Biochemist: Which surface of the target, the bacterial UPF0145 protein DCL42_08745, does this nanobody cover?

Structural biologist: The site spans a beta strand, one face of a helix and some nearby loops. All the structures and effects here come from a model, so they are plausible but untested predictions.

Biochemist: The target sequence is: MLITTTTSIDGRKVVEYKGIVTTQVFMGVNLFKDIFSGFRDIVGGRSKAMETEFNKAKELLLRELGDEAVNLRANAIIGLKIDFEDVGKVSGNAFMLLGTGTGVIIE

The starting binder is: QVQLVETGGGLVQPGGSLRLSCTASGFTFSSRARTWYRQAPGKQRELVAVIYGSGRTTNYTDSVRGRFTISRDNTKNMVYLQMNSLKPEDTAVYYCNVFSPSSWGQGTQVTVSS

Modelled complex:
């Protein structure tokens, strides 16, 4: 599925707006390790484990948004925004990504 | 406003099984990750399991991996936690949540004791 941060897709026509797609993904599959507290303290390239967890979370977020768009019978997502949130109050030392976009049909 | 009701807790012997259920109302269910937490006496509430909106991806805290299974039924607005091979250290009040930091149910007590 085509997913873009832009409000339009050059060379394609948005013919229908299907609705908002949004989901949340925990950053870090090991939710209960102190990896995320070290995330705040690490400077430079020493955070390879944190970069790996971020990339995994981003890939999962895009997949979950795509699944939601399919459920709306959309064929693309426009206006994607990804936000980083500290959810430590709810889930301990954890962060998550919030993704929001608009499911559309393009020709 | 989100309302959450946990059921299915009880007293069980070590090695036994329980299935917890969570009903939720006041939100659209199909796009949200669902979670189970637990809180033992004198301890902070801890995340136990997560299932994402598609139902295809799950994750667990290490102490329950391989023993507990989270699942969801979006047509019934339900989330479940199948708990197998229960141990005394699993004794806690279990809560479900939808990432609403101010909205918790009463929970359901699980007691694993000889």
């Amino acid at each position: 599925m085509l997913i873009t941060t832009t409000t339009s897709i050059d060379g394609r026509k948005v013919v229908e707006y299907k609705g908002i797609v949004t989901t949340q993904v925990f950053m870090g599959v090991n939710l209960f390790k102190d990896i995320f507290s070290g995330f705040r303290d690490i400077v430079g390239g020493r955070s390879k484990a944190m970069e790996t967890e971020f990339n995994k979370a981003k890939e999962l977020l895009l997949r979950e948004l795509g699944d939601e768009a399919v459920n709306l019978r959309a064929n693309a997502i426009i206006g994607l925004k990804i936000d980083f949130e500290d959810v430590g109050k709810v889930s301990g030392n954890a962060f998550m990504l919030l993704g929001t976009g608009t499911g559309v049909i393009i020709e | 406003q989100v309302q959450l009701v946990e059921t299915g807790g009880g007293l069980v012997q070590p090695g036994g099984s329980l299935r917890l259920s969570c009903t939720a109302s006041g939100f659209t269910f199909s796009s949200r990750a669902r979670t189970w937490y637990r809180q033992a006496p004198g301890k902070q509430r801890e995340l136990v399991a997560v299932i994402y909106g598609s139902g295809r991806t799950t994750n667990y805290t290490d102490s329950v991996r391989g023993r507990f299974t989270i699942s969801r039924d979006n047509t019934k607005n339900m989330v479940y936690l199948q708990m197998n091979s229960l141990k005394p250290e699993d004794t806690a009040v279990y809560y479900c949540n939808v990432f609403s930091p101010s909205s918790w149910g009463q929970g359901t007590q699980v007691t694993v004791s000889s």

Numbering runs sequentially along each chain, with no antibody scheme. Each step mutates the parent sequence, meaning the best binder so far. Does tyrosine 52 to leucine, in CDR2, reduce affinity?

Structural biologist: Yes, predicted affinity falls. Leucine gives up the aromatic ring and hydroxyl, but neither this variant nor the starting binder can be placed reliably on the target, so no contact explains it.

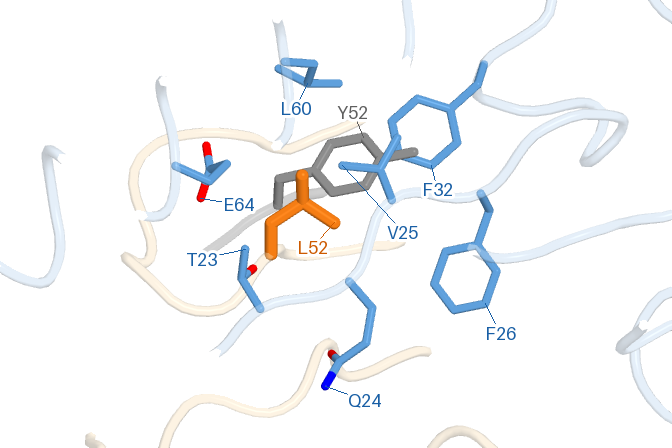
Tyrosine 52 to leucine near target Gln24, Phe26, Leu60 and Glu64, with the old side chain gray, the new one orange and target residues blue. Each close-up shows one of several predicted models, with close polar atoms joined by dashes; the discussion ignores those that don't recur across predictions.

Biochemist: Is arginine 56 to aspartate, also in CDR2, tolerated without loss of affinity?

Structural biologist: No, the model expects a loss. The charge reverses, but with the binder's position still uncertain, I cannot say what that disturbs.

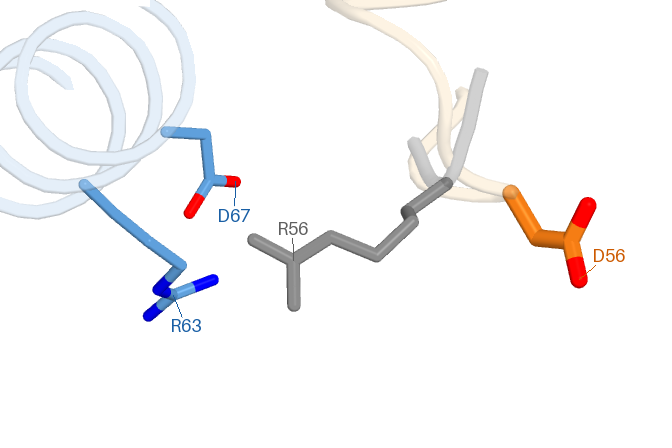
Arginine 56 to aspartate near target Arg63 and Asp67.

Biochemist: Is binding enhanced by arginine 32 to glycine in CDR1, together with serine 100 to histidine in CDR3?

Structural biologist: Yes, predicted binding improves, and a credible complex appears. The binder's Gly32 just grazes target Thr22, Thr23 and Gln24, while its His100 hydrogen-bonds to target Glu85 and rests against Glu85 and Met96. Removing a bulky arginine may let the strand approach, though either mutation could be responsible. Both enter the parent sequence.

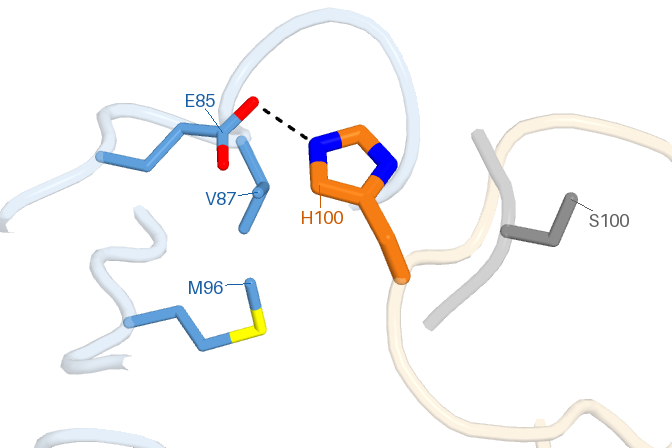
Serine 100 to histidine near target Glu85, Val87 and Met96, with the old binder laid onto the new pose.

Biochemist: Does valine 50 to isoleucine in CDR2, with phenylalanine 99 to glutamine in CDR3, weaken binding?

Structural biologist: Yes, it is predicted to. In the parent sequence, Val50 sits against target Phe26, and Phe99 lies on target Gln24 with a backbone hydrogen bond to it. The variant has no dependable placement. Extra bulk at one site or a lost ring at the other could be the cause.

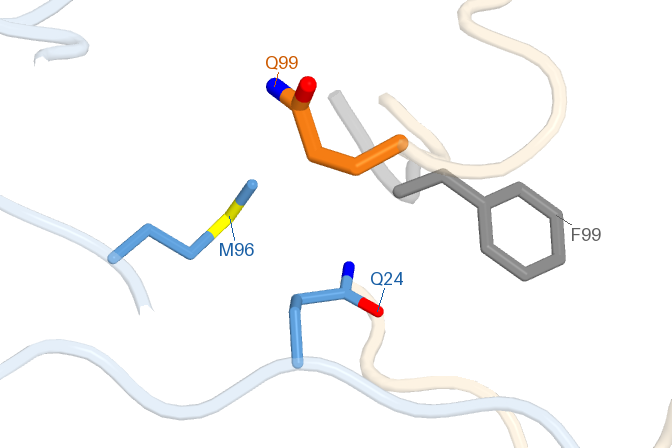
Phenylalanine 99 to glutamine near target Gln24 and Met96.

Biochemist: Can the binder tolerate serine 30 to aspartate in CDR1, plus tyrosine 52 to serine?

Structural biologist: No, modelled affinity drops sharply, and the docking becomes uncertain. The binder's Ser30 has no lasting contact, but its Tyr52 nestles among target Gln24, Val25, Leu60 and Glu64 and hydrogen-bonds to the Phe26 backbone. Serine is too short to fill that space, which makes it the likelier cause, though the step does not separate them.

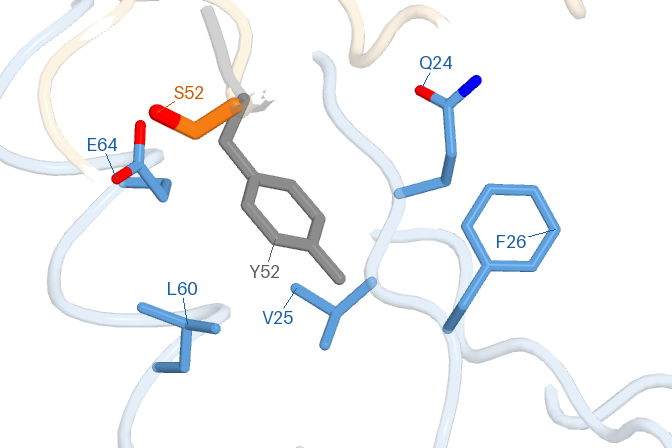
Tyrosine 52 to serine, laid onto the parent's pose, near target Gln24, Val25, Phe26, Leu60 and Glu64.

Biochemist: Does alanine 33 to proline in CDR1, with arginine 56 to isoleucine, enhance binding?

Structural biologist: No, the prediction is essentially unaltered. Proline still touches target Gln24 but lacks alanine's backbone hydrogen bond to it. Isoleucine gives up the salt bridge to target Asp67 and finds no steady partner. The binder's Ser31 also leaves target Glu68, and its His100 leaves Met96. The contacts do not explain why these losses cost so little. The parent sequence stays.

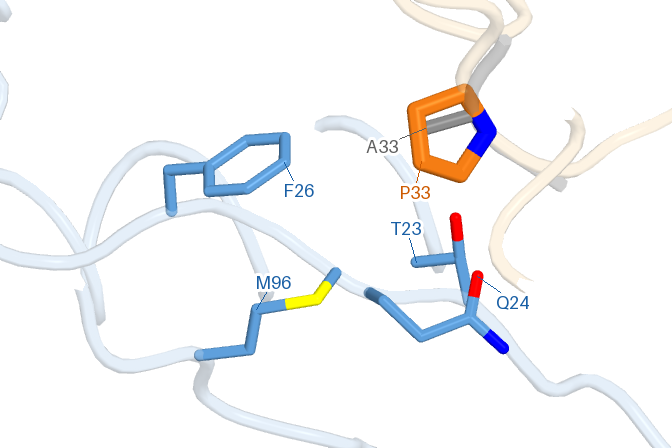
Alanine 33 to proline near target Thr23, Gln24, Phe26 and Met96.

Biochemist: Do phenylalanine 99 to histidine and proline 101 to tyrosine, both in CDR3, lower affinity?

Structural biologist: Yes, computed affinity decreases. The parent's Phe99 meets target Gln24 and its Pro101 meets target Val90, whereas the variant cannot be positioned with confidence. Histidine is more polar than phenylalanine, and removing proline may loosen the loop, so either could matter.

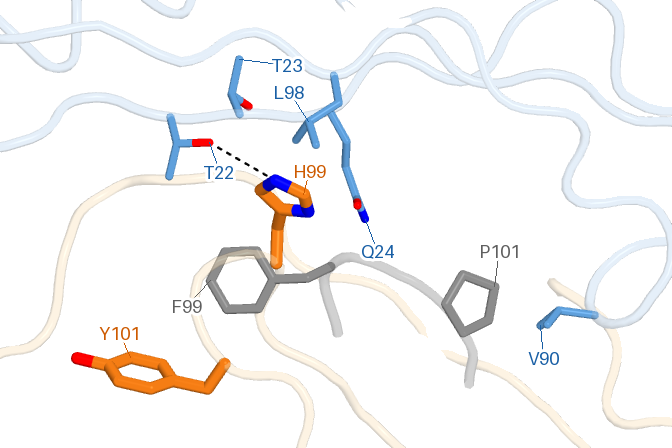
Phenylalanine 99 to histidine and proline 101 to tyrosine near target Thr22, Gln24, Val90 and Leu98.

Biochemist: Is threonine 58 to glycine, in CDR2, tolerated?

Structural biologist: Yes, and predicted affinity even improves, although neither residue holds a contact with the target. Elsewhere, the binder's Arg56 gains a salt bridge to target Glu64, its Tyr60 reaches Phe26 and its Gln44 reaches Gly92. Packing slips between binder Ser31 and target Glu68, binder Thr57 and target Leu60, and binder His100 and target Met96. Glycine's flexibility may let CDR2 settle differently. It joins the parent sequence.

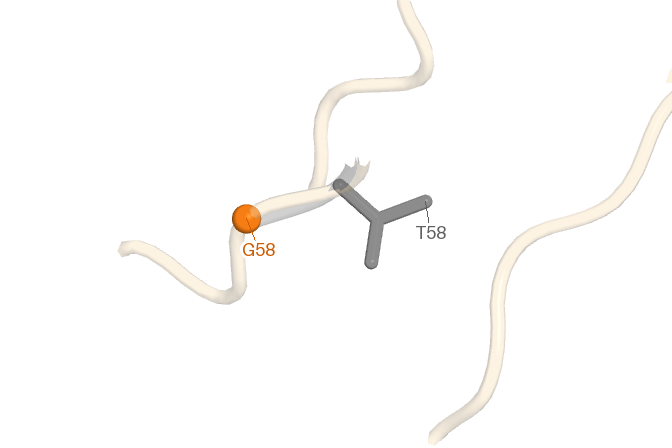
Threonine 58 to glycine, with no target residue close enough to be drawn.

Biochemist: Is binding enhanced by tyrosine 52 to tryptophan with arginine 56 to glutamine?

Structural biologist: No, it is predicted to be greatly diminished, with no reliable complex. Tryptophan may be too large for the space Tyr52 occupies between the target's strand and helix, and it has no hydroxyl. Neutral glutamine cannot keep arginine's salt bridges to target Glu64 and Asp67. Their separate costs are unknown.

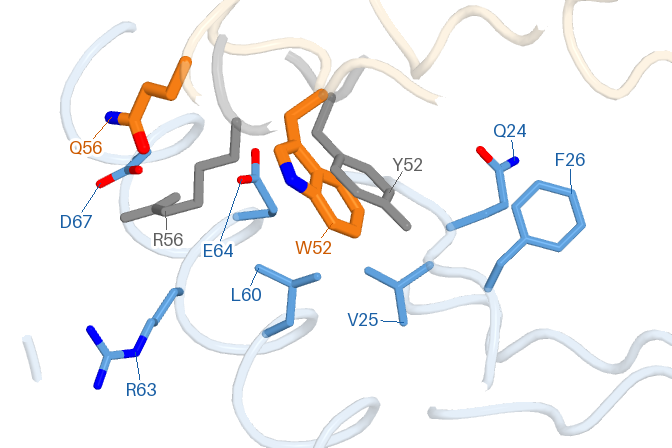
Tyrosine 52 to tryptophan and arginine 56 to glutamine, laid onto the parent's pose, near target Phe26, Leu60, Glu64 and Asp67.

Biochemist: Does serine 54 to arginine in CDR2, with phenylalanine 99 to histidine, reduce affinity?

Structural biologist: Yes, heavily, according to the model. The binder's Ser54 hydrogen-bonds to target Glu64 through both backbone and side chain, whereas the long arginine bonds to target Asn71 instead. Its His99 only brushes target Gln24, and its Tyr60 leaves Phe26, although its Pro101 picks up Val87. Loosening the hold on helix and strand together probably outweighs the new contacts.

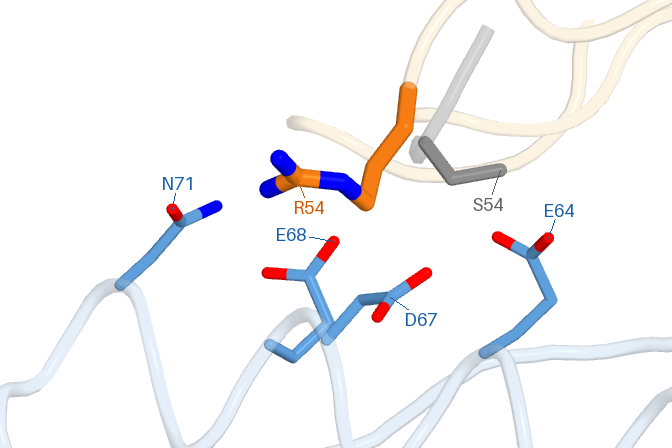
Serine 54 to arginine near target Glu64, Asp67, Glu68 and Asn71.

Biochemist: Is affinity preserved with alanine 33 to methionine and arginine 56 to isoleucine?

Structural biologist: No, it is expected to fall. Methionine lies against target Gln24 and Phe26, where alanine only skims the strand, but isoleucine trades the salt bridges for faint contact with target Leu60 and Arg63. The binder's Tyr37 and Gly53 gain hydrogen bonds to target Ser91 and Glu64 respectively, while its Gln44 and Arg45 release Gly92. Methionine may be nudging the binder aside, but it is not tested alone.

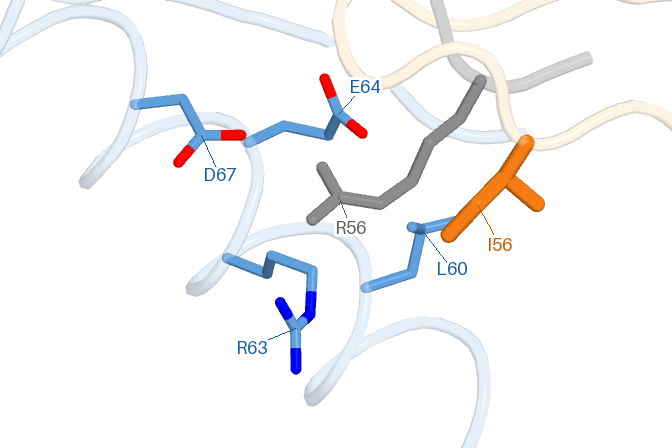
Arginine 56 to isoleucine near target Leu60, Arg63, Glu64 and Asp67.

Biochemist: Does phenylalanine 99 to isoleucine enhance binding?

Structural biologist: No, modelled binding weakens. Isoleucine keeps the contact with target Gln24 and adds Phe26, so the contacts alone do not account for it. Perhaps a flat ring fits this strand better than a branched side chain, even a hydrophobic one.

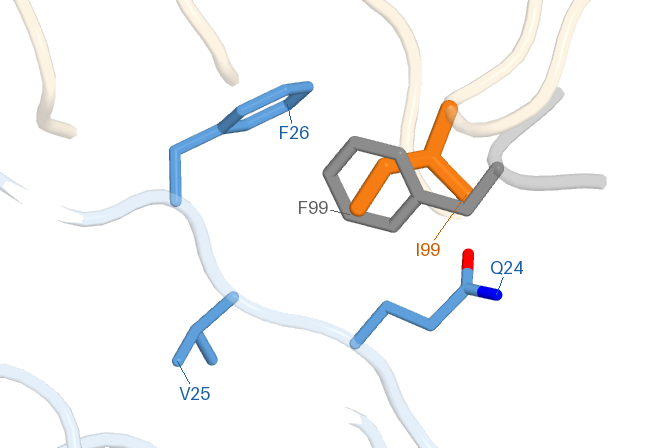
Phenylalanine 99 to isoleucine near target Gln24, Val25 and Phe26.

Biochemist: Does valine 50 to isoleucine, by itself, reduce affinity?

Structural biologist: Yes, the predicted loss is large. Valine sits against target Phe26, and with just one more carbon the binder has no convincing placement. I infer a tight fit against that ring. This mutation could also have contributed to the loss when paired with Gln99.

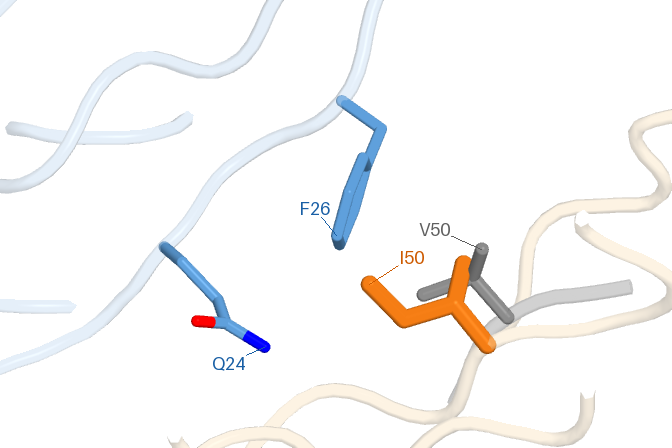
Valine 50 to isoleucine near target Gln24 and Phe26.

Biochemist: Are tyrosine 52 to arginine and arginine 56 to lysine tolerated together?

Structural biologist: No, computed affinity falls steeply, and the arrangement becomes uncertain. Lysine keeps the charge that pairs with target Glu64 and Asp67. Replacing the tyrosine is more drastic, putting a flexible, charged group where a ring meets target Val25 and Leu60. I suspect that mutation more, as every replacement tried at 52 accompanies a predicted loss.

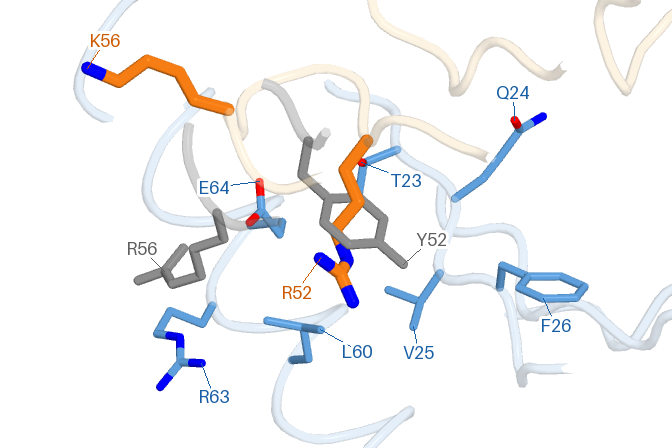
Tyrosine 52 to arginine and arginine 56 to lysine near target Val25, Phe26, Leu60, Arg63 and Glu64.

Biochemist: Is binding enhanced by serine 31 to threonine in CDR1, with arginine 56 to tyrosine?

Structural biologist: Yes, the model favors it. Threonine drops serine's hydrogen bond to target Glu68 and just grazes Asn71. Tyrosine forgoes the salt bridges, but lies against target Leu60 and removes a positive charge from beside target Arg63. The binder's Tyr52 now packs against target Phe26, its Asn59 bonds to that residue's backbone, and its Asp62 backbone bonds to target Asn30. Meanwhile its Tyr60 leaves Phe26 and its Trp104 leaves Val90. Hydrophobic cover may suit this spot better than charge, though the credit is shared. Both mutations enter the parent sequence.

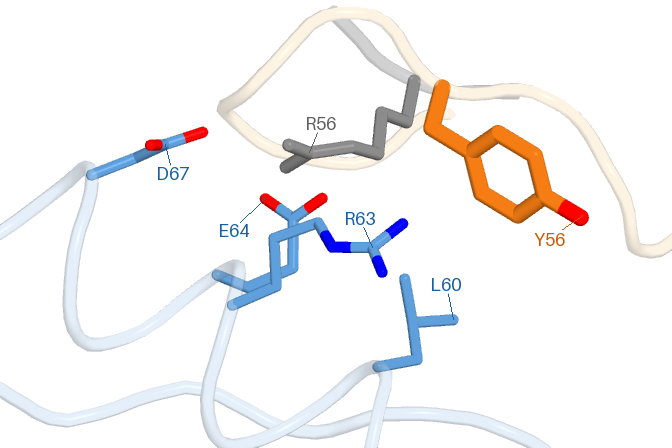
Arginine 56 to tyrosine near target Leu60, Arg63, Glu64 and Asp67.

Biochemist: Do the reversions tyrosine 56 to arginine and histidine 100 to serine reduce affinity?

Structural biologist: Yes, predicted affinity declines. Arginine touches target Leu60 and restores the salt bridges, but again sits beside the like-charged Arg63. The binder's Tyr60 shifts onto target Phe26 and Met27, while its Asn59 loses the bond to Phe26 and its backbone lets go of Asn30. Neither residue at 100 has a steady contact here, which points toward position 56, although an indirect role for histidine remains possible.

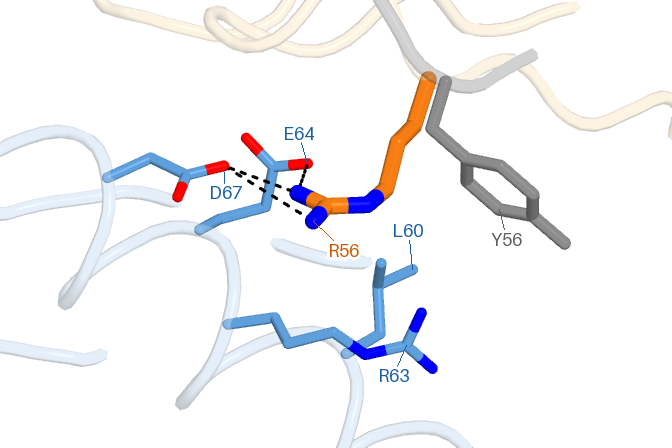
Tyrosine 56 to arginine near target Leu60, Arg63, Glu64 and Asp67.

Biochemist: Is phenylalanine 99 to asparagine tolerated?

Structural biologist: No, a large loss is predicted. Asparagine retains the packing and backbone hydrogen bond with target Gln24, but loses Thr22, Thr23 and Leu98, which the ring covers. That broad nonpolar contact seems to be what phenylalanine supplies.

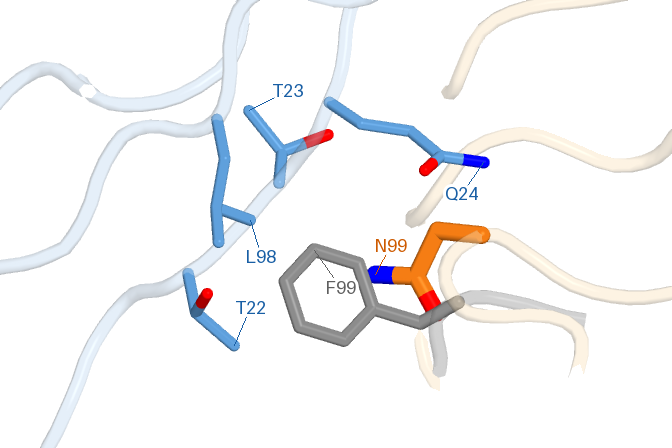
Phenylalanine 99 to asparagine near target Thr22, Thr23, Gln24 and Leu98.

Biochemist: Which design comes out best overall?

Structural biologist: The one carrying Thr31, Gly32, Tyr56, Gly58 and His100. It is predicted to bind far better than the start, with moderate confidence in the interface.

Its sequence is: QVQLVETGGGLVQPGGSLRLSCTASGFTFSTGARTWYRQAPGKQRELVAVIYGSGYTGNYTDSVRGRFTISRDNTKNMVYLQMNSLKPEDTAVYYCNVFHPSSWGQGTQVTVSS

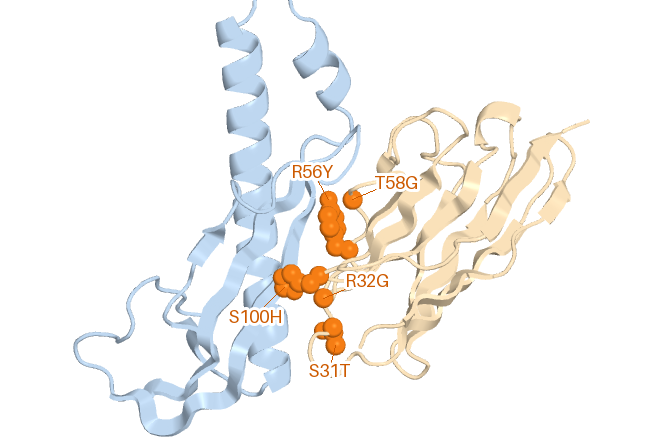
The whole final complex, with the target pale blue, the binder pale orange and side chains that differ from the start as orange spheres.

Biochemist: So what does this target want from a binder?

Structural biologist: The predictions favor a close fit along the target strand from Thr22 to Phe26. The binder supplies an aromatic Phe99 over Gln24 and Leu98, a compact Val50 against Phe26, and Tyr52 bridging strand and helix. On that helix, they favor a small hydrogen-bonding Ser54 at target Glu64 and Tyr56 against target Leu60, though both are judged only in paired mutations. The binder's framework residues Tyr37, Gln44, Arg45 and Leu47 hold the target loop from Ser91 to Ala94, and its Tyr60 and Asp62 hold target Asn30. Glycine at binder position 58 seems to help indirectly.

They disfavor extra bulk at binder position 50, replacing the tyrosine at 52, aspartate at 56, and polar or branched residues at 99. Added contacts, even salt bridges, do not guarantee a better prediction.